# Antibody design review: the activator of 2-hydroxyglutaryl-CoA dehydratase

The target was the activator of 2-hydroxyglutaryl-CoA dehydratase, a bacterial protein. Its chosen site posed a mixed chemical problem: greasy and aromatic side chains lay beside acids and bases, so a binder had to cover the former while matching charges of both signs. Strand and loop backbone also offered polar groups that wanted hydrogen-bond partners. All structures and effects described here were computed by a structure prediction model; none has been tested by experiment.

Target sequence: MHQFLVGLDIGSTTVKAIVVDAATDKTIWQDYQRHETRQPEKVLEFLRRMEADAGIAAGNTRIFVTGSGGGTIAEMIGAKFVQEVHAVPRRREAPS

Starting antibody, heavy then light variable domain: VH: EVQLVESGGGLVQPKGSLKLSCAASGFTFSNYWMNWVRQAPGKGLEWVARIKGKANNYVTYYADSVKDRFTISRDDSQSMLYLQMNNLKTEDTAMYYCVRNAIPYWGQGTSVTVSS VL: DIQMTQSPASLSASVGETVTITCRASGNIYRSLAWFQQKQGKSPQLLVYNANNLADGVPSRFSGSGSGTQYSLKINSLQPEDFGSYYCQHNDPESWTFGGGTKLEIK

In silico complex, binder last:
């Protein structure tokens, strides 16, 4: 099975995202931007760009979310993409 | 290493047909959206068509200039992308490139000349 | 549909100069913009994606910037191998849109 892996890190001022091709371990997309307290809107913007650029979809992608409000945002992403999304505690539990 | 190799170009008369091929390697082809992009001699780049991946049910899109004349298709089992070009016009004369969505890699191109 | 207006169409510069190429989108493209370099007789190659992320192997004298509707590619300390054509590209789920291109020539 070949999948894309998406990491979203919602920090205090920025959202960071990465898409990795699981078969090659290569990064095929990344970005970070200030969210200006509009974290859900920025996350949705990133997801739409990842779809257009990398072709992520429910059938080929696993999404992991860390950081502030990750559980709520993971629920939003799951509803929007009909996708299994994992909220992961930041820092101490998710070494990169 | 990602490689894309186009073939099937050549000289064809107006209203003729031609089928281009692109052999892909170095990545899981079925996961990636694929495109054709063309460049007329001395001109800029023009997107022609897209076919999405397996997870997107292979949905296709076309530039208006080629809609109803060109058909993009793929064979994931052979890692091949195709462009069937029908009812060719002189303005279809160009180098045709096979291009993957991000990170985009381009083939070397195959030349199509439509001339009476 | 988003339209991309790239300027200038052609540019002459000397080795060692700094040049800037711009793209304007007809609407907000949310930094979904890439830059490609095409040397004479070759296929385009990715320089920058997401407005300011340098692709692997691209020299640091290249940089991209911009947001909203206006984007730029800057080449510091121009080298002989930098001459050729440059294209911006916007990507959305249905299609790609290319700018008209900029031919960078040696003065």
């Amino acid at each position: 099975m070949h999948q894309f892996l998406v990491g979203l890190d919602i920090g205090s001022t920025t959202v960071k995202a990465i898409v990795v091709d699981a078969a090659t371990d290569k990064t095929i997309w990344q970005d970070y931007q200030r969210h200006e307290t509009r974290q859900p809107e920025k996350v949705l913007e990133f997801l739409r760009r990842m779809e257009a650029d990398a072709g992520i979809a429910a059938g080929n992608t696993r999404i992991f979310v860390t950081g502030s409000g990750g559980g709520t945002i993971a629920e939003m992403i799951g509803a929007k993409f009909v996708q299994e999304v994992h909220a992961v505690p930041r820092r101490r539990e998710a070494p990169s | 290493e990602v490689q894309l190799v186009e073939s099937g170009g050549g000289l064809v008369q107006p209203k003729g047909s031609l089928k281009l091929s692109c052999a892909a390697s170095g990545f899981t082809f079925s996961n990636y959206w694929m495109n054709w992009v063309r460049q007329a001699p001395g001109k800029g780049l023009e997107w022609v068509a897209r076919i999405k991946g397996k997870a997107n049910n292979y949905v296709t899109y076309y530039a208006d200039s080629v809609k109803d004349r060109f058909t993009i298709s793929r064979d994931d089992s052979q890692s091949m992308l195709y462009l069937q070009m029908n009812n060719l016009k002189t303005e279809d004369t160009a180098m045709y490139y096979c291009v993957r969505n991000a990170i985009p890699y381009w083939g070397q191109g195959t030349s199509v000349t439509v001339s009476s | 549909d988003i339209q991309m207006t790239q300027s200038p169409a052609s540019l002459s510069a000397s080795v060692g100069e700094t040049v800037t190429i711009t793209c304007r989108a007809s609407g907000n493209i949310y930094r979904s913009l890439a830059w490609f370099q095409q040397k004479q007789g070759k296929s385009p190659q990715l320089l920058v994606y997401n407005a300011n992320n340098l692709a692997d192997g691209v020299p640091s004298r290249f940089s991209g910037s911009g947001s909203g509707t206006q984007y730029s590619l800057k080449i510091n300390s121009l080298q002989p191998e930098d001459f050729g054509s440059y294209y911006c590209q916007h990507n959305d789920p249905e299609s790609w849109t290319f700018g008209g291109g900029t031919k960078l020539e040696i003065k």

Residues are numbered sequentially along each chain; H: and L: mark the binder's heavy and light chains, and residues without a prefix belong to the target. In the starting model, the heavy chain covered Phe4, Ile28 and the stretch from Glu51 to Gly55, while the light chain lay along the strand from Trp29 to Gln33 and reached Glu45 and Arg49 on a helix. This antibody was the first reference.

1. Against the target, H:Asn31→Ala (CDR-H1) with H:Asn56→Tyr (CDR-H2) made for a better predicted binder, and the double mutant became the reference. H:Asn31 had packed on Phe4; H:Ala31 touched Gln3 as well. H:Asn56 had made only marginal contact, whereas H:Tyr56 packed on Gly55, Ile56 and Ala57 and hydrogen-bonded to the backbone of Ile56. The larger aromatic side chain probably helped, but the pair was not separated.

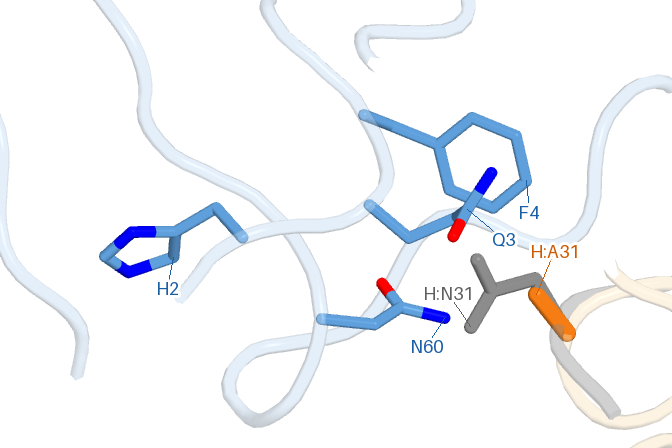
H:Asn31→Ala near His2, Gln3, Phe4 and Asn60, with the old side chain gray, the new one orange and the target blue. Here and below, any dashes link polar atoms that lie close in one sampled model; the discussion ignores those that don't recur across predictions.

2. For binding to the target, H:Tyr56→Ile, H:Ala102→Gln (CDR-H3) and L:Arg31→Gly (CDR-L1) were together predicted to be very harmful, and the reference stood. In it, H:Tyr56 held the Gly55–Ala57 loop, H:Ala102 met Asp53 partly through backbone hydrogen bonding, and L:Arg31 formed a salt bridge with Asp31. The mutant was not placed reliably, so its own contacts could not explain the drop.

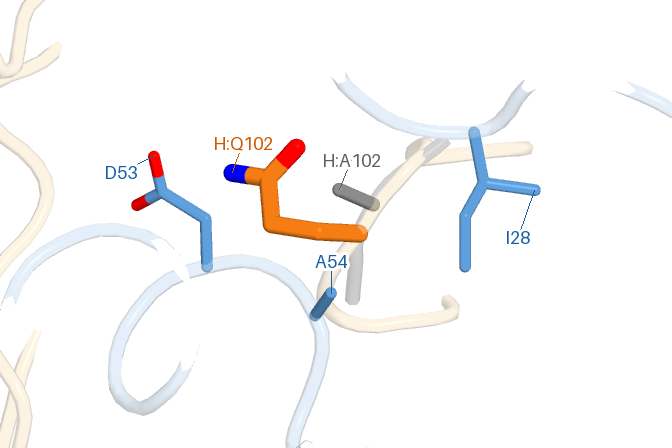
H:Ala102→Gln near Ile28, Asp53 and Ala54, with the mutant laid onto the earlier design's pose.

3. Following H:Tyr56→Ile alone, the complex with the target was predicted to be less stable, and the reference was kept. H:Ile56 packed only on Ala57, losing Gly55, Ile56 and the hydrogen bond to the loop backbone. New contacts from H:Ala55 to Asn60 and from L:Ser32 to Arg49 did not make up the difference. A likely reason is that isoleucine is greasy but cannot supply tyrosine's polar hydroxyl.

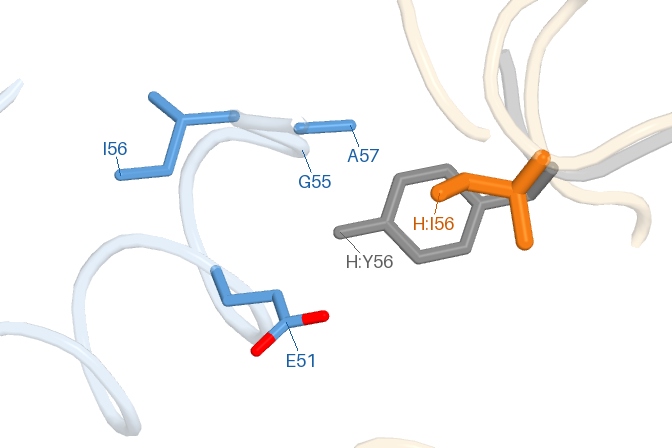
H:Tyr56→Ile near Glu51, Gly55, Ile56 and Ala57.

4. Binding after H:Tyr56→Phe was predicted to be far weaker, so the reference again stood. This replacement kept the aromatic ring and removed the hydroxyl. H:Phe56 left the Gly55–Ala57 loop and packed on Trp29 and Gln30 instead, while L:Asn50 lost its packing on Asp31. The missing hydroxyl probably mattered, although the altered pose means that more than one hydrogen bond had changed.

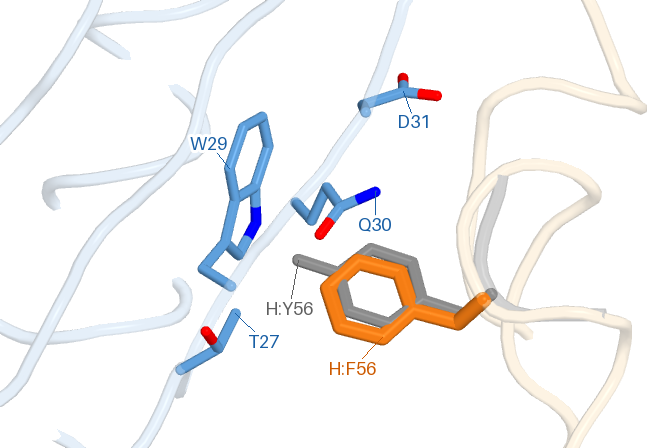
H:Tyr56→Phe near Thr27, Trp29, Gln30 and Asp31, with the old binder laid onto the new pose.

5. For H:Tyr56→Arg, H:Ala102→Pro and L:Tyr30→His (CDR-L1), predicted binding to the target was far lower, and the reference did not change. H:Tyr56 and H:Ala102 had their established contacts to the loop and Asp53, while L:Tyr30 made only slight contact with Glu45 and Arg49. The mutant's pose was too uncertain to read, leaving the contribution of each replacement open.

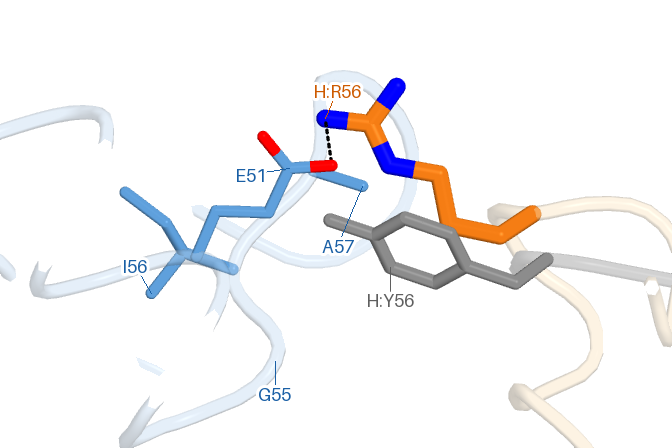
H:Tyr56→Arg near Glu51, Gly55, Ile56 and Ala57.

6. Against the target, H:Ile103→Tyr (CDR-H3) made for a better predicted binder, and it was carried forward as the new reference. Both side chains packed on Ile28, with no other contact gained or lost. Tyrosine's larger aromatic surface may have covered this greasy residue more fully, but the contacts alone do not show why the mutant improved.

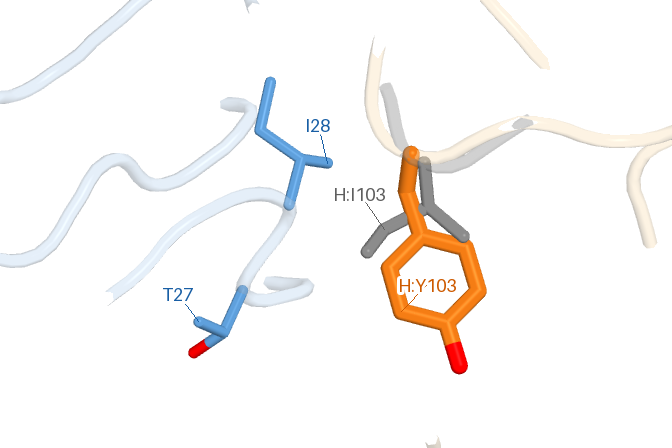
H:Ile103→Tyr near Thr27 and Ile28.

7. For binding to the target, H:Ala31→Asn, H:Tyr56→Ser and L:Pro93→Asp (CDR-L3) were together predicted to be harmful, and the reference was retained. H:Asn31 still packed on Phe4 and gained a hydrogen bond to the backbone of His2. H:Ser56, however, kept only a marginal contact with Ala57, and L:Asp93 lost most of L:Pro93's packing on Ala52. The small serine probably left the loop poorly covered, though the shares were not isolated.

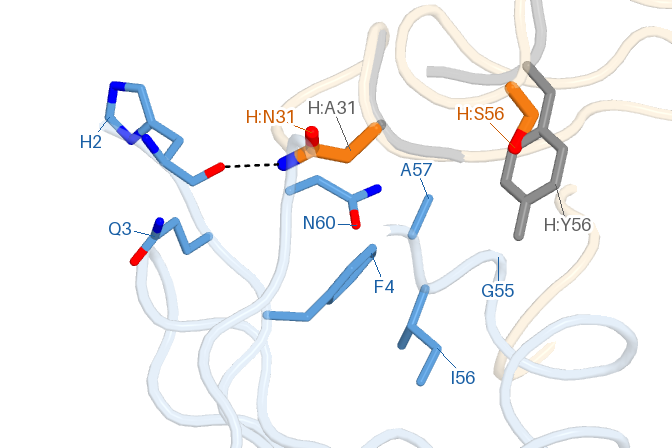
H:Ala31→Asn and H:Tyr56→Ser near His2, Gln3, Phe4, Gly55, Ile56, Ala57 and Asn60.

8. Following H:Thr28→His and H:Trp33→His (both CDR-H1) with L:Asn52→Arg (CDR-L2), the complex with the target was predicted to be more stable, and this triple mutant became the reference. H:His28 added Ala23 to the existing contact with Gln3. H:His33 gave up packing on Ala52, kept Gly55 and hydrogen-bonded to the backbone of Glu51. L:Arg52 formed a salt bridge with Asp31 and reached Tyr32. Opposite charges plausibly favored the arginine, but credit belongs to the set.

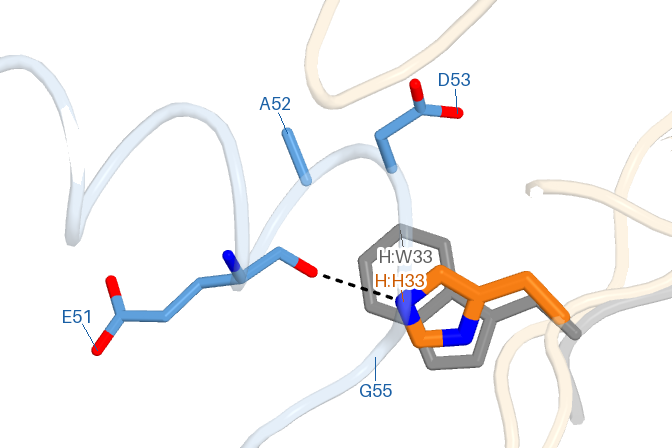
H:Trp33→His near Glu51, Ala52, Asp53 and Gly55.

9. Binding after H:Arg50→Thr (CDR-H2), H:Ala102→Ser and L:Tyr49→Gly (light-chain framework) was predicted to be weaker, and the reference was kept. H:Arg50 had made little contact, and H:Ser102 retained part of the backbone bonding to Asp53. L:Gly49 lost all of L:Tyr49's packing on Trp29 and Gln30, plus a hydrogen bond to Gln30. Loss of that aromatic side chain was a plausible cause, not an isolated one.

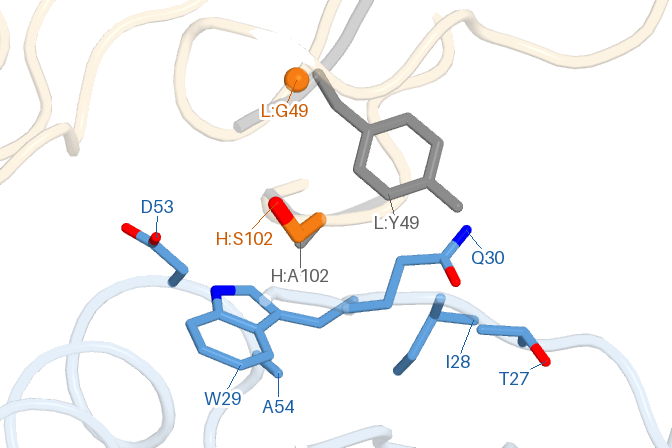
H:Ala102→Ser and L:Tyr49→Gly near Thr27, Ile28, Trp29, Gln30, Asp53 and Ala54.

10. For H:Tyr103→Arg with L:Asn91→Pro (CDR-L3), predicted binding to the target was lower, and the reference stood. H:Tyr103 had packed on Lys26 and Ile28; H:Arg103 kept Ile28 and hydrogen-bonded to the backbone of Thr27, but lost Lys26. L:Pro91 still packed on Asp53. Placing a positive side chain near Lys26 may have been unfavorable, though the salt bridge from L:Arg31 to Glu45 also disappeared.

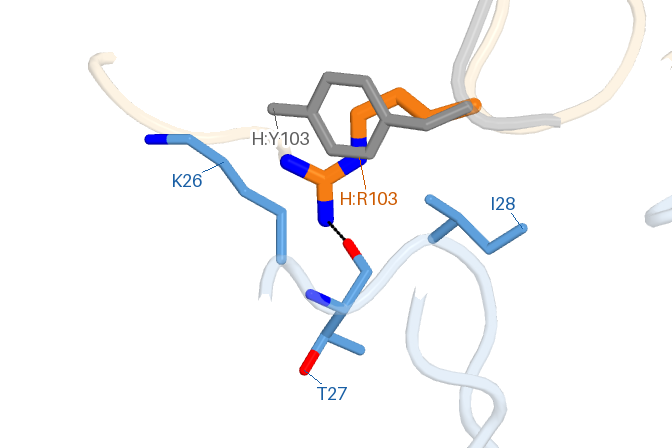
H:Tyr103→Arg near Lys26, Thr27 and Ile28.

11. Against the target, H:Tyr56→Gly, H:Asn101→Leu (CDR-H3) and L:Asn91→Asp made for a far worse predicted binder, and the reference remained. H:Gly56 lost its loop contacts. H:Leu101 packed on Asp53 but could not replace the hydrogen bonds H:Asn101 had made to the backbone of Ala52 and Asp53. L:Asp91 brought a second negative charge close to Asp53, probably an added penalty. The three effects could not be separated.

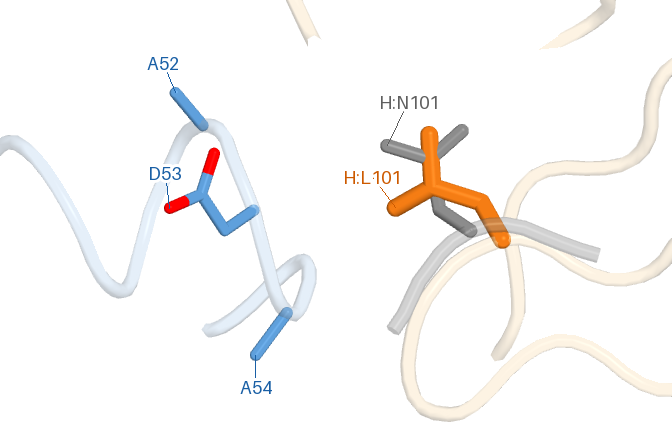
H:Asn101→Leu near Ala52, Asp53 and Ala54.

12. For binding to the target, H:Ala102→Asn alone was predicted to be harmful, so the reference was unchanged. H:Asn102 still packed on Asp53 but lost Ala54 and the backbone hydrogen bonding to Asp53. L:Asn91 gained hydrogen bonds to Asp53 and to the backbone of Ala52, without rescuing the mutant. The bulkier side chain probably disturbed a close approach that alanine had allowed.

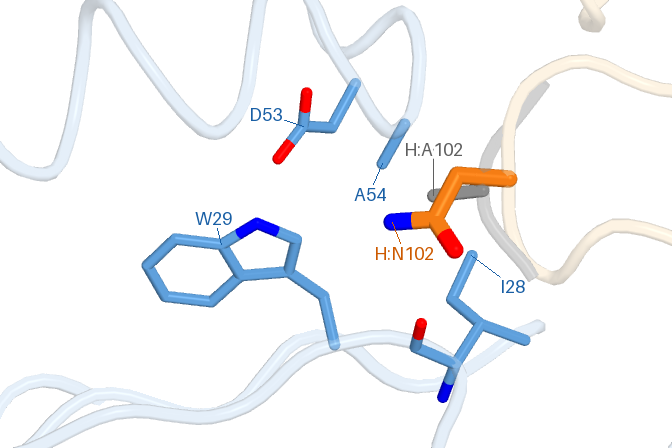
H:Ala102→Asn near Ile28, Trp29, Asp53 and Ala54, with the old binder laid onto the new pose.

13. Following H:Tyr56→Asn, H:Ala102→Gly and L:Arg52→Asn, the complex with the target was predicted to be far less stable, and the reference was kept. H:Asn56 touched the loop only lightly, H:Gly102 kept just part of the backbone bonding to Asp53, and L:Asn52 lost all contact with Asp31 and Tyr32. Losing the arginine's charge pairing probably contributed, alongside the other two changes.

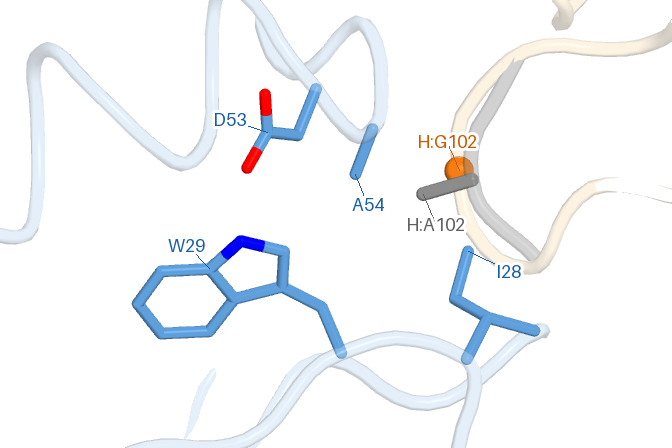
H:Ala102→Gly near Ile28, Trp29, Asp53 and Ala54.

14. Binding after H:Ala102→Gly, H:Tyr103→Arg and L:Arg31→Phe was predicted to be far weaker, and the reference held. H:Arg103 still packed on Ile28 and gained a backbone hydrogen bond there, but lost Lys26. L:Phe31 packed on Gln33 yet gave up the salt bridges to Asp31 and Glu45. An uncharged ring cannot replace those pairings, a likely part of the loss, even though it also removed the arginine's proximity to Lys42 and Arg49.

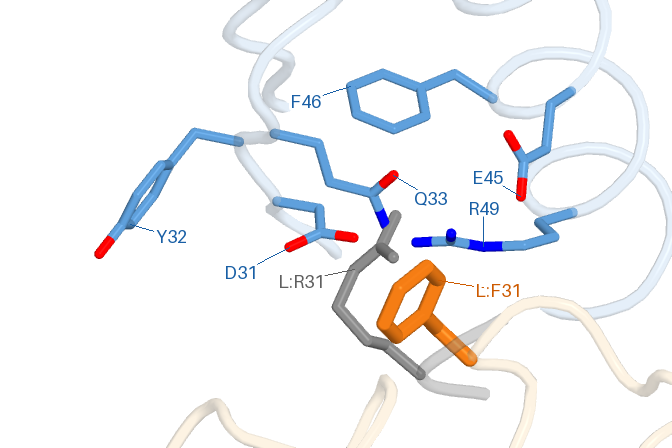
L:Arg31→Phe near Asp31, Tyr32, Gln33, Glu45, Phe46 and Arg49.

15. For H:Arg50→Leu, L:Ser32→Asn and L:Asn50→Thr (CDR-L2), predicted binding to the target was far lower, and the reference was not replaced. L:Asn32 kept its hydrogen bond to Arg49 and added packing. L:Thr50 still met Trp29 and the backbone of Gln30 but lost the hydrogen bond to Arg49. H:Leu50 made no steady contact. These modest changes did not fully explain so large a drop.

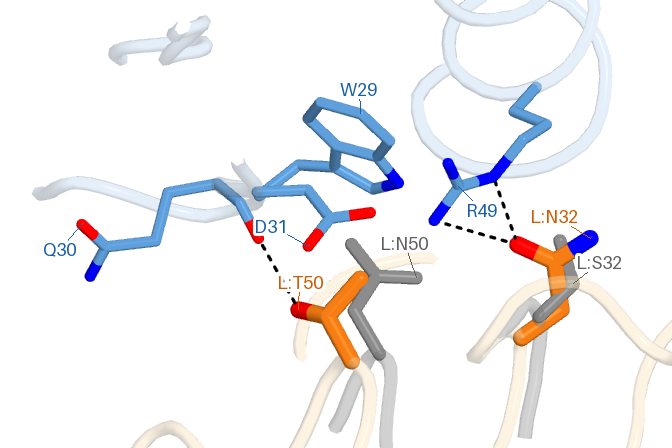
L:Ser32→Asn and L:Asn50→Thr near Trp29, Gln30, Asp31 and Arg49.

The best design overall was therefore the mutant from paragraph 8, which also carried the replacements from paragraphs 1 and 6. It was predicted to bind far better than the starting antibody.

Final sequence: VH: EVQLVESGGGLVQPKGSLKLSCAASGFHFSAYHMNWVRQAPGKGLEWVARIKGKAYNYVTYYADSVKDRFTISRDDSQSMLYLQMNNLKTEDTAMYYCVRNAYPYWGQGTSVTVSS VL: DIQMTQSPASLSASVGETVTITCRASGNIYRSLAWFQQKQGKSPQLLVYNARNLADGVPSRFSGSGSGTQYSLKINSLQPEDFGSYYCQHNDPESWTFGGGTKLEIK

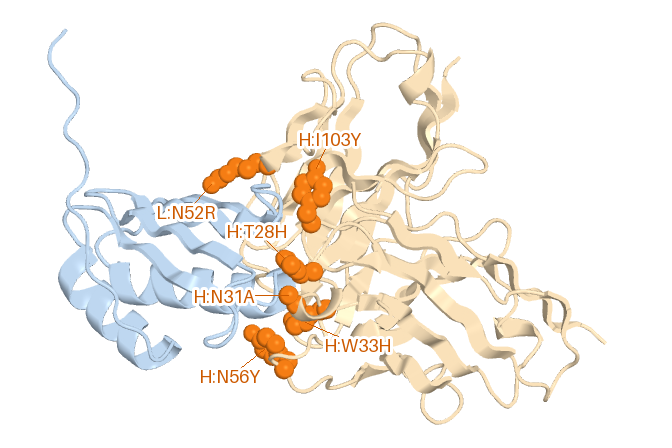
The whole final complex, with the target pale blue, the binder pale orange and side chains that differ from the start shown as orange spheres.

Taken together, the predictions favored a binder that covered the Gly55–Ala57 loop with tyrosine at H:56. Isoleucine and phenylalanine each fell short there on their own, suggesting that ring and hydroxyl were both useful; smaller or charged substitutes lost only in combinations. At H:102, they favored small alanine close to Asp53: asparagine alone was worse, while glutamine, proline, serine and glycine were tried only alongside other changes. At H:103, tyrosine over Ile28 surpassed isoleucine, and arginine appeared only in losing sets.

On the light chain, arginines at L:31 and L:52 suited the acidic Asp31, with L:31 also pairing with Glu45. Tyrosine at L:49 and asparagine at L:50 appeared worth keeping around Trp29 and Gln30, as did asparagine at H:101 for the backbone of Ala52 and Asp53. Evidence at these five positions came from grouped replacements and remains tentative. The predictions advised against stripping away these polar or charged partners, adding bulk at H:102, or, more tentatively, placing an acid beside Asp53 or a base beside Lys26.